Engineer: The target is an AraC effector-binding domain-containing protein from Actinomycetes.

Target sequence: MSYEVTEVDLPERPAAVVRGHVAHDGIPAFLGGAFSAVIAAVGPRGLGPAGPAFARYRVADDGGWDIEAGFSLLAPLVGGDGEVEATTLPAGLAARTLHVGDYGMLGEAYAAVTAWLSEHDLAAAGEPWECYLDGPEVETPRTEVFFPCRPR

Starting minibinder: MTASEQLRRDVTAIYLAIMLSGDKETIERALKALKEIYDGLDDDNKKEMREIIEERRDKVKNPSRKKFFELMLEAINQ

This is the structural model for those sequences.
Amino acid sequence: MSYEVTEVDLPERPAAVVRGHVAHDGIPAFLGGAFSAVIAAVGPRGLGPAGPAFARYRVADDGGWDIEAGFSLLAPLVGGDGEVEATTLPAGLAARTLHVGDYGMLGEAYAAVTAWLSEHDLAAAGEPWECYLDGPEVETPRTEVFFPCRPR
Amino acid sequence: MTASEQLRRDVTAIYLAIMLSGDKETIERALKALKEIYDGLDDDNKKEMREIIEERRDKVKNPSRKKFFELMLEAINQ
């Protein structure tokens, strides 16, 4: 799979997420629960979603995953709502690429972005996130990958 | 962002939550949220949300995925 990587300068965005710690095979159930909880908190209030569903991943010390999953918002969620927490997606420089197809092959997108950063004298500057652009009705879904970066 | 784009995002978010979920409680919560969003819409936007769900249901060939759109239609028809 061939990846076109572009440099983007992102605004800070209000978001609502559910945070969790899961093993790899627990990720789909966690995402379903997180997206359900966030849309229940913000959708009826007219606060969003302002963009596609996203998940931000960090490998935890125990080999599992720390995840925050949810949606950017049209306006900040003031306070929390049960397990739903207000947060922001970070501003600043990021490398962006588009993955088309099986979510199981997303590792190739990350590898392409990492190589591209090295080739362009950029270093990683935080945890990447994925934006799921298509619903399940699409056979070959599109996933954006954002990888925060900075000049070396 | 247009009202039509927002309606499409809402439908996508609900369906994604339902499809990824393995449990009935999570599905019921998502469908309840859809109904609450729908009830807050004016008549034109209610019609458009229904049309979006129907259009997407008709595009999907997988019977299980079609069933999730049918659940969404049942929820807003209550």

Analyst: All structures and effects here are model predictions, untested by experiment.

Engineer: Does combining p.Met19Tyr, p.Leu20Phe and p.Phe68Ile in the binder leave binding unchanged?

Analyst: No, predicted binding goes up, and this mutant becomes the parent sequence. In helix 1, Leu20 touches target Leu31, Gly32 and Phe35; Phe20 trades Gly32 for Pro28 and Tyr103. Tyr19 gives up methionine's contact with target Pro136, and position 68, in helix 4, has no lasting contact either way. The ring at 20 plausibly suits its hydrophobic surroundings, but no mutation can be credited alone.

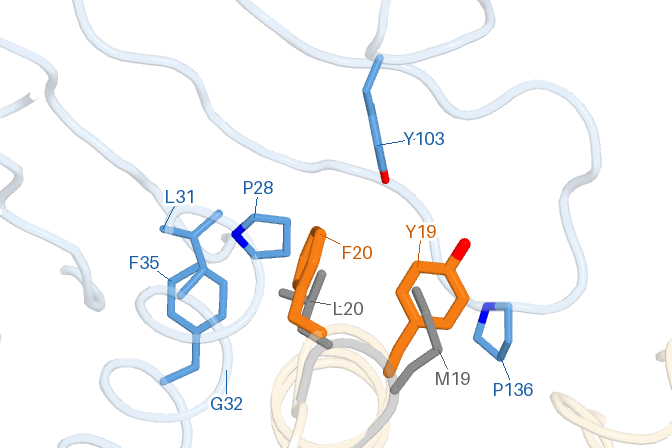
Mutations p.Leu20Phe and p.Met19Tyr, old side chains gray and new orange, with target residues including Phe35, Tyr103 and Pro136 in blue. Each close-up shows one of several predicted models, with close polar atoms joined by dashes; the discussion ignores those that don't recur across predictions.

Engineer: How would you characterise the impact of p.Tyr15Phe on the bound state?

Analyst: The modelled bound state is destabilised. Either ring at this helix 1 position rests on target Pro136, but binder Val60 loses its contact with that proline. Removing the hydroxyl may shift the local fit.

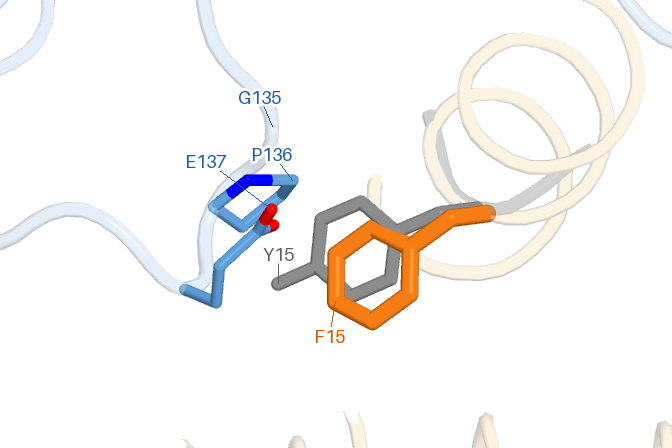
Mutation p.Tyr15Phe beside target Gly135, Pro136 and Glu137.

Engineer: Is p.Ala33Arg expected to increase affinity for the target?

Analyst: No; a large decrease is expected. Ala33, in helix 2, lies against target Ile39 and Ala40, and the mutant cannot be placed reliably. A long, charged side chain probably has no room there.

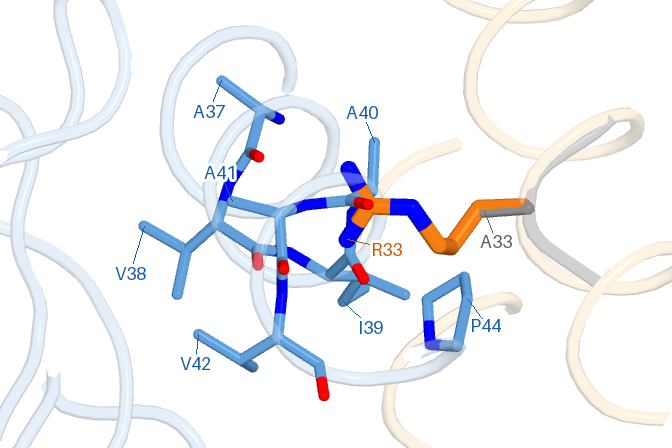
Mutation p.Ala33Arg laid onto the parent's pose, near target Ile39 and Ala40.

Engineer: Should the p.Ile14Val mutant bind worse than the parent sequence?

Analyst: No, it is predicted to bind better, and it becomes the parent sequence. Both side chains reach from helix 1 to target Ile39, valine with one carbon fewer, while binder Val60 leaves target Pro136. These contacts do not explain the gain.

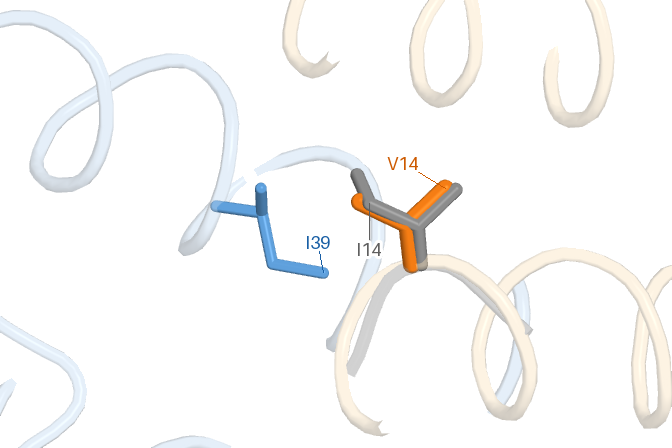
Mutation p.Ile14Val beside target Ile39.

Engineer: Do p.Arg9Leu, p.Ala13Leu and p.Thr26Asp together leave binding unchanged?

Analyst: Yes, predicted binding is about the same, so the parent sequence stays. In helix 1, Leu9 trades target Ala50 for Pro49, and Leu13 adds target Pro49 and Ala53 to Ile39 and Phe71. In helix 2, Asp26 touches target Gly33 instead of Gly32, and binder Ala30 loses its backbone hydrogen bond to target Ser36. Gains and losses may cancel.

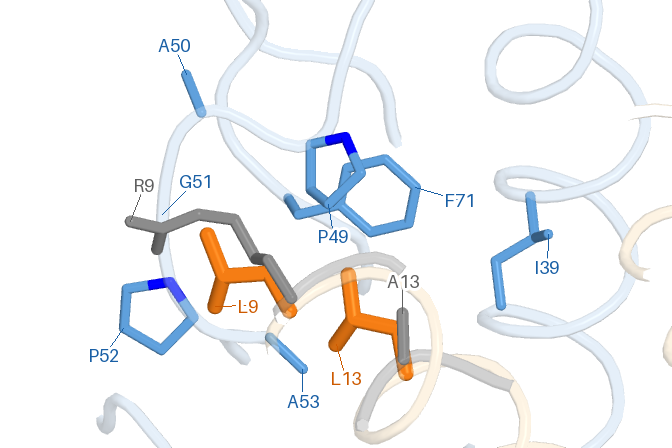
Mutations p.Ala13Leu and p.Arg9Leu with target Ile39, Pro49, Ala53 and Phe71.

Engineer: What does p.Ala17Leu do to the bound state?

Analyst: It is strongly destabilised in the prediction. Ala17, in helix 1, sits against target Phe35 and Ser36. With leucine no dependable arrangement emerges, suggesting that the helices approach too closely for a bulky side chain.

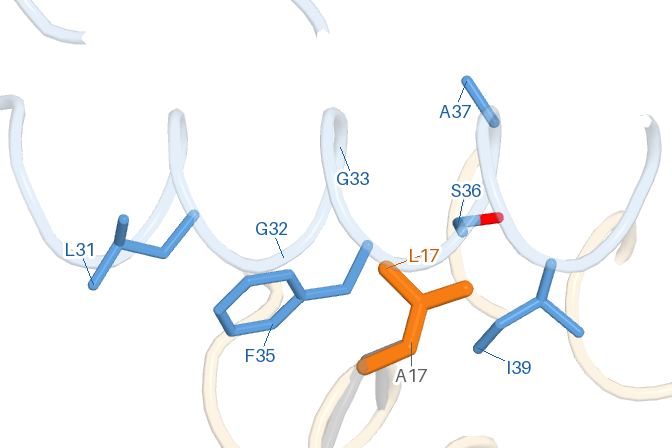
Mutation p.Ala17Leu laid onto the parent's pose, near target Phe35 and Ser36.

Engineer: Are p.Arg29Lys, p.Ala33Ser and p.Glu36Asp together expected to increase affinity?

Analyst: No; a decrease is expected. All lie in helix 2. Arg29 hydrogen-bonds to target Ser36 and the Gly33 backbone and forms a salt bridge with Glu83, whereas Lys29 only touches target Ala40. Binder Ser33 and Asp36 retain their predecessors' contacts, but Arg65 loses its hydrogen bond to the target's Pro136 backbone. Losing arginine's multiple hydrogen-bond donors is a likely cause, though it is not isolated.

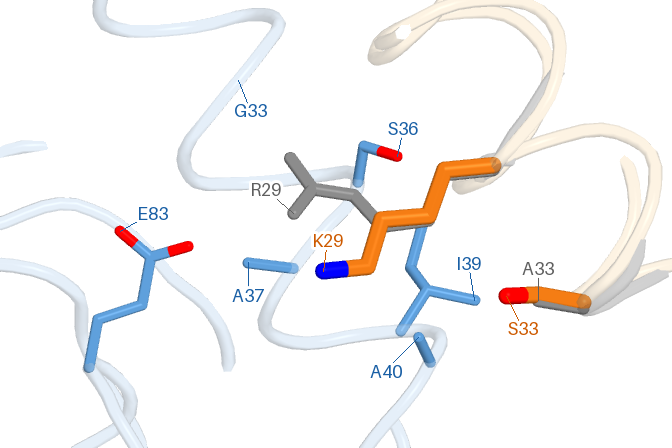
Mutations p.Arg29Lys and p.Ala33Ser with target Gly33, Ser36, Ala40 and Glu83.

Engineer: Should the p.Ala33Gly mutant bind worse than the parent sequence?

Analyst: Yes, far worse, by prediction. Glycine removes the methyl group that meets target Ile39 and Ala40, and the binder's placement becomes uncertain. It may also loosen helix 2. Since arginine fares badly too, alanine seems about the size this spot accommodates.

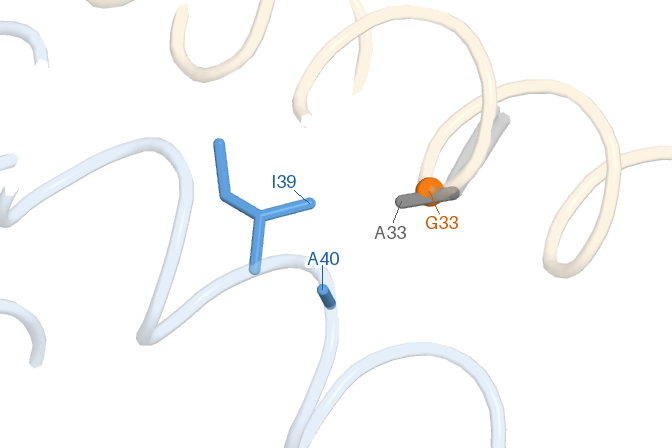
Mutation p.Ala33Gly opposite target Ile39 and Ala40.

Engineer: Does p.Gln6Thr leave binding unchanged?

Analyst: No, predicted binding drops sharply. Gln6, early in helix 1, hydrogen-bonds to the backbone of target Pro49, in a loop. Threonine makes no lasting contact, probably because it is too short to reach.

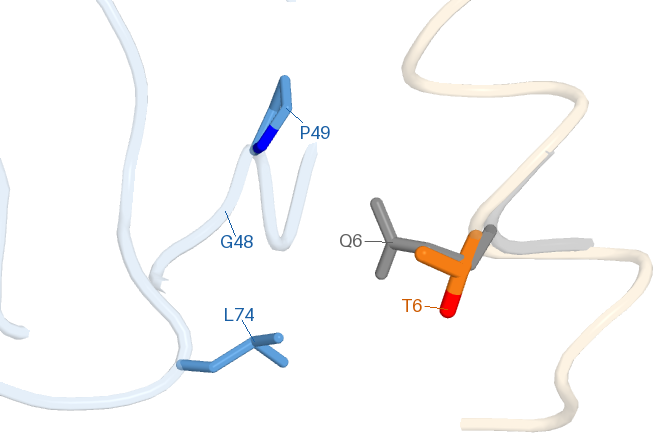
Mutation p.Gln6Thr near target Gly48, Pro49 and Leu74.

Engineer: How does p.Phe20His affect the bound state?

Analyst: The modelled complex is greatly destabilised. Histidine keeps target Leu31 and Phe35 but loses Pro28 and Tyr103. Binder Val14 also leaves target Ile39, and binder Thr26 leaves target Gly32. A smaller, more polar ring seems poorly matched to this hydrophobic patch.

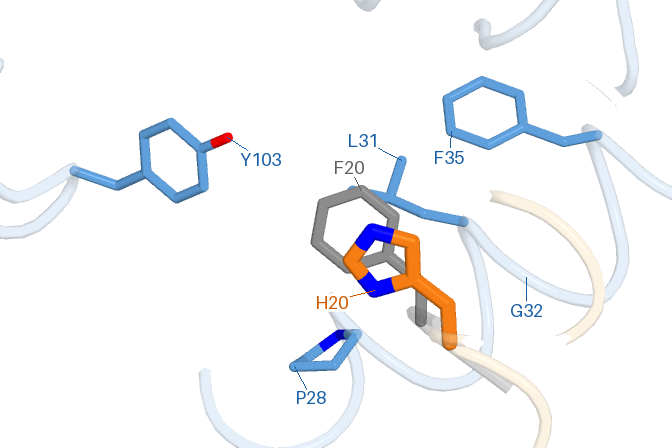
Mutation p.Phe20His among target Pro28, Leu31, Phe35 and Tyr103.

Engineer: Is p.Ile37Arg expected to raise affinity?

Analyst: No; a steep fall is expected. Ile37, in helix 2, covers target Gly43 and Pro44, while arginine finds no stable partner. Binder Ala33 and Glu36 also lose target Ala40 and Pro44, respectively, so isoleucine may hold this stretch of helix down.

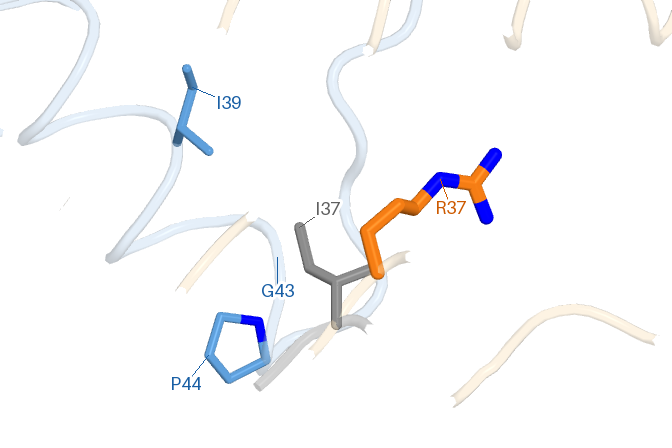
Mutation p.Ile37Arg near target Ile39, Gly43 and Pro44.

Engineer: Should p.Ile37Ser bind worse than the parent sequence?

Analyst: Yes, it is predicted to bind much worse. Serine also loses target Gly43 and Pro44, the same neighbouring contacts go, and binder Val14 leaves target Ile39. With both long and short polar replacements disfavoured, nonpolar bulk appears to matter.

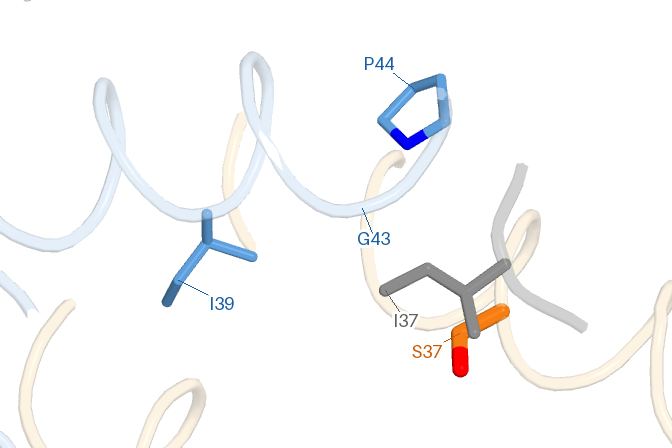
Mutation p.Ile37Ser near target Ile39, Gly43 and Pro44.

Engineer: Does p.Ala13Leu on its own leave binding unchanged?

Analyst: No, computed binding falls a long way. Leucine again keeps target Ile39 and Phe71 and adds Pro49 and Ala53, so the contacts alone do not explain it. It may cause crowding that p.Arg9Leu or p.Thr26Asp relieves or offsets in the earlier combination.

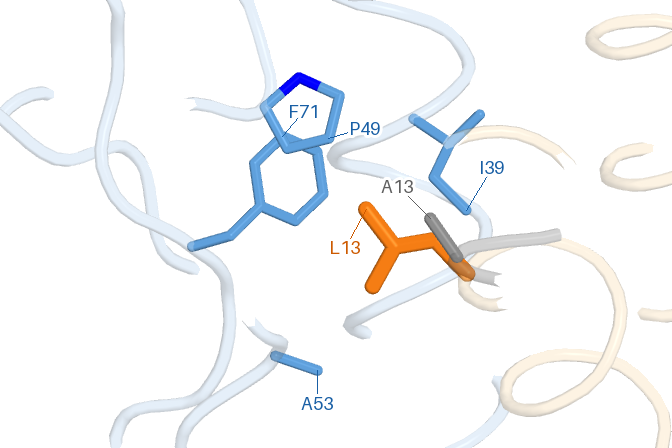
Mutation p.Ala13Leu among target Ile39, Pro49, Ala53 and Phe71.

Engineer: How would you characterise the impact of p.Gln6Phe?

Analyst: The predicted bound state is severely destabilised. The ring touches target Leu74 but cannot replace the hydrogen bond to Pro49, and binder Thr26 loses target Gly32. As with threonine, the result points to the value of glutamine's amide.

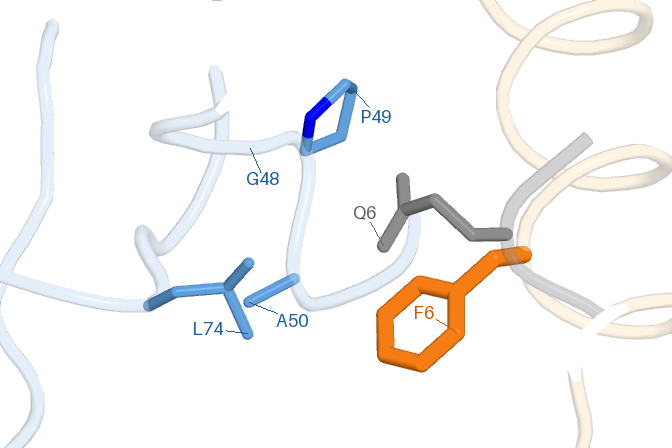
Mutation p.Gln6Phe near target Pro49 and Leu74.

Engineer: Is combining p.Ala13Tyr, p.Arg29His and p.Val60Leu expected to increase affinity?

Analyst: No; a large decrease is expected. In the parent sequence, Ala13 meets target Ile39 and Phe71, Arg29 bonds to target Gly33, Ser36 and Glu83, and loop residue Val60 touches target Glu137. The mutant has no trustworthy placement. Crowding at 13 or lost bonds at 29 could contribute, but the effects cannot be separated.

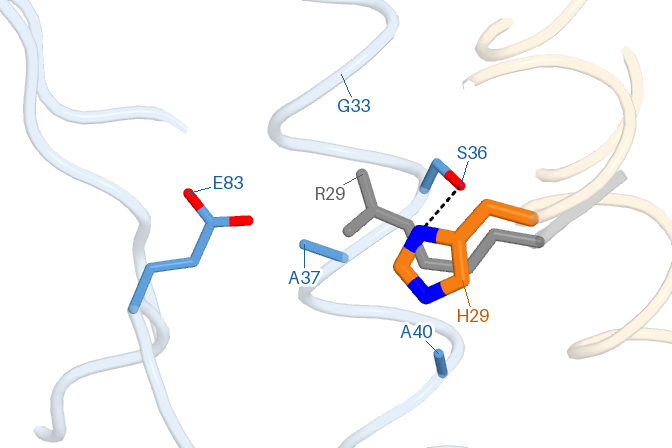
Mutation p.Arg29His with target Gly33, Ser36 and Glu83.

Engineer: Should the p.Tyr15Gly mutant bind worse than the parent sequence?

Analyst: No, it is predicted to bind far better, and it becomes the parent sequence. Glycine only grazes target Pro136, where the tyrosine ring rests. Binder Ile68 now meets that proline, and Arg56, in helix 3, settles against target Glu137. Removing the whole ring may let this target loop come closer, which removing only the hydroxyl would not allow.

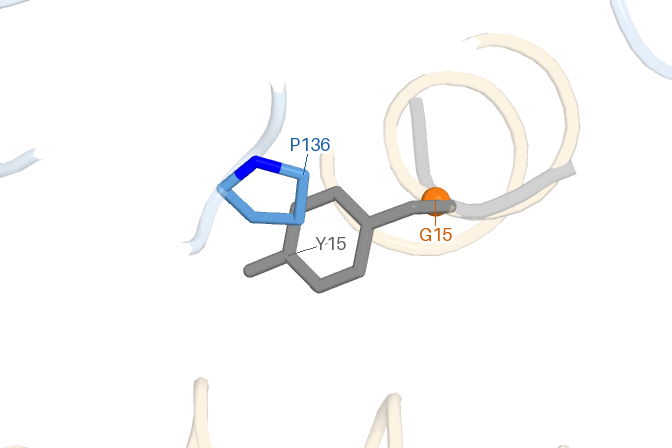
Mutation p.Tyr15Gly beside target Pro136.

Engineer: Does p.Thr12Ser leave binding unchanged?

Analyst: Yes, essentially unchanged in the prediction, so it is not kept. Thr12, in helix 1, brushes target Leu133, Asp134 and Gly135; serine brushes Gly135, Pro136 and Glu137. Binder Leu16 gains contact with target Pro136, but threonine's methyl group seems to matter little.

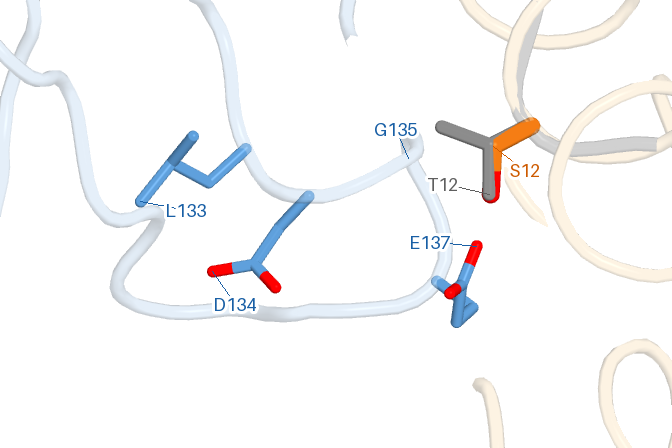
Mutation p.Thr12Ser near target Leu133, Asp134, Gly135 and Glu137.

Engineer: What is the impact of p.Thr26Ser on the bound state?

Analyst: It is about unaltered in the model, and the parent sequence stays. Serine loses the contact with target Gly32 but keeps the hydrogen bond to target Ser36. That bond uses the binder's backbone, which may explain the tolerance.

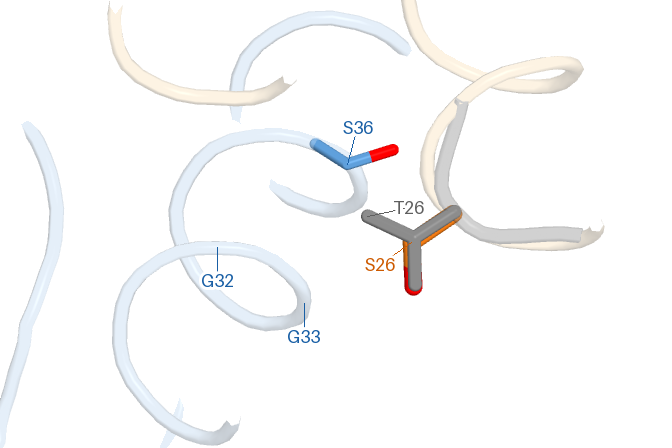
Mutation p.Thr26Ser near target Gly32, Gly33 and Ser36.

Engineer: Which design ranks best overall?

Analyst: The one carrying p.Ile14Val, p.Tyr15Gly, p.Met19Tyr, p.Leu20Phe and p.Phe68Ile. It is predicted to bind far better than the start, with a confidently modelled interface.

Its sequence: MTASEQLRRDVTAVGLAIYFSGDKETIERALKALKEIYDGLDDDNKKEMREIIEERRDKVKNPSRKKIFELMLEAINQ

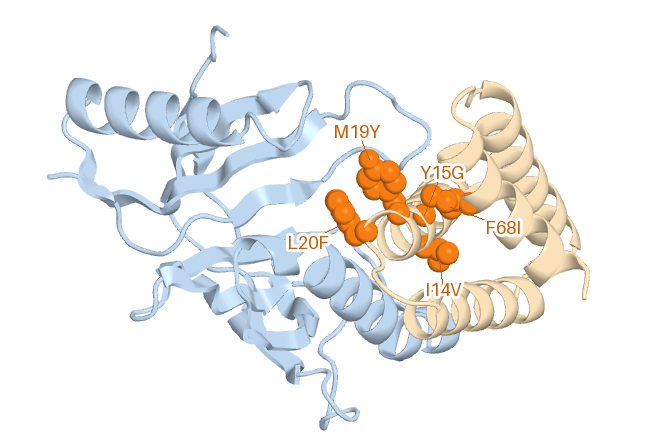
The whole final complex, target pale blue and binder pale orange, with side chains that differ from the start as orange spheres.

Engineer: What does this target want from a binder?

Analyst: The predictions favour a close fit along the target helix bearing Phe35 and Ile39. On the binder, that means alanine at 13, 17 and 33, valine over isoleucine at 14, and larger hydrophobic side chains at Phe20 and Ile37. They also favour two long polar residues: Gln6 for the target's Pro49 backbone, and probably Arg29 for target Gly33, Ser36 and Glu83. At the target's Pro136 and Glu137, they prefer glycine at binder position 15, with binder Tyr19, Arg56, Val60, Ile68 and Phe69 supplying the contacts.

Binder positions 12 and 26 tolerate serine. The predictions argue against added bulk at 17 or 33, leucine alone at 13, glycine at 33, polar replacements at 20 or 37, and giving up the hydrogen bond at 6.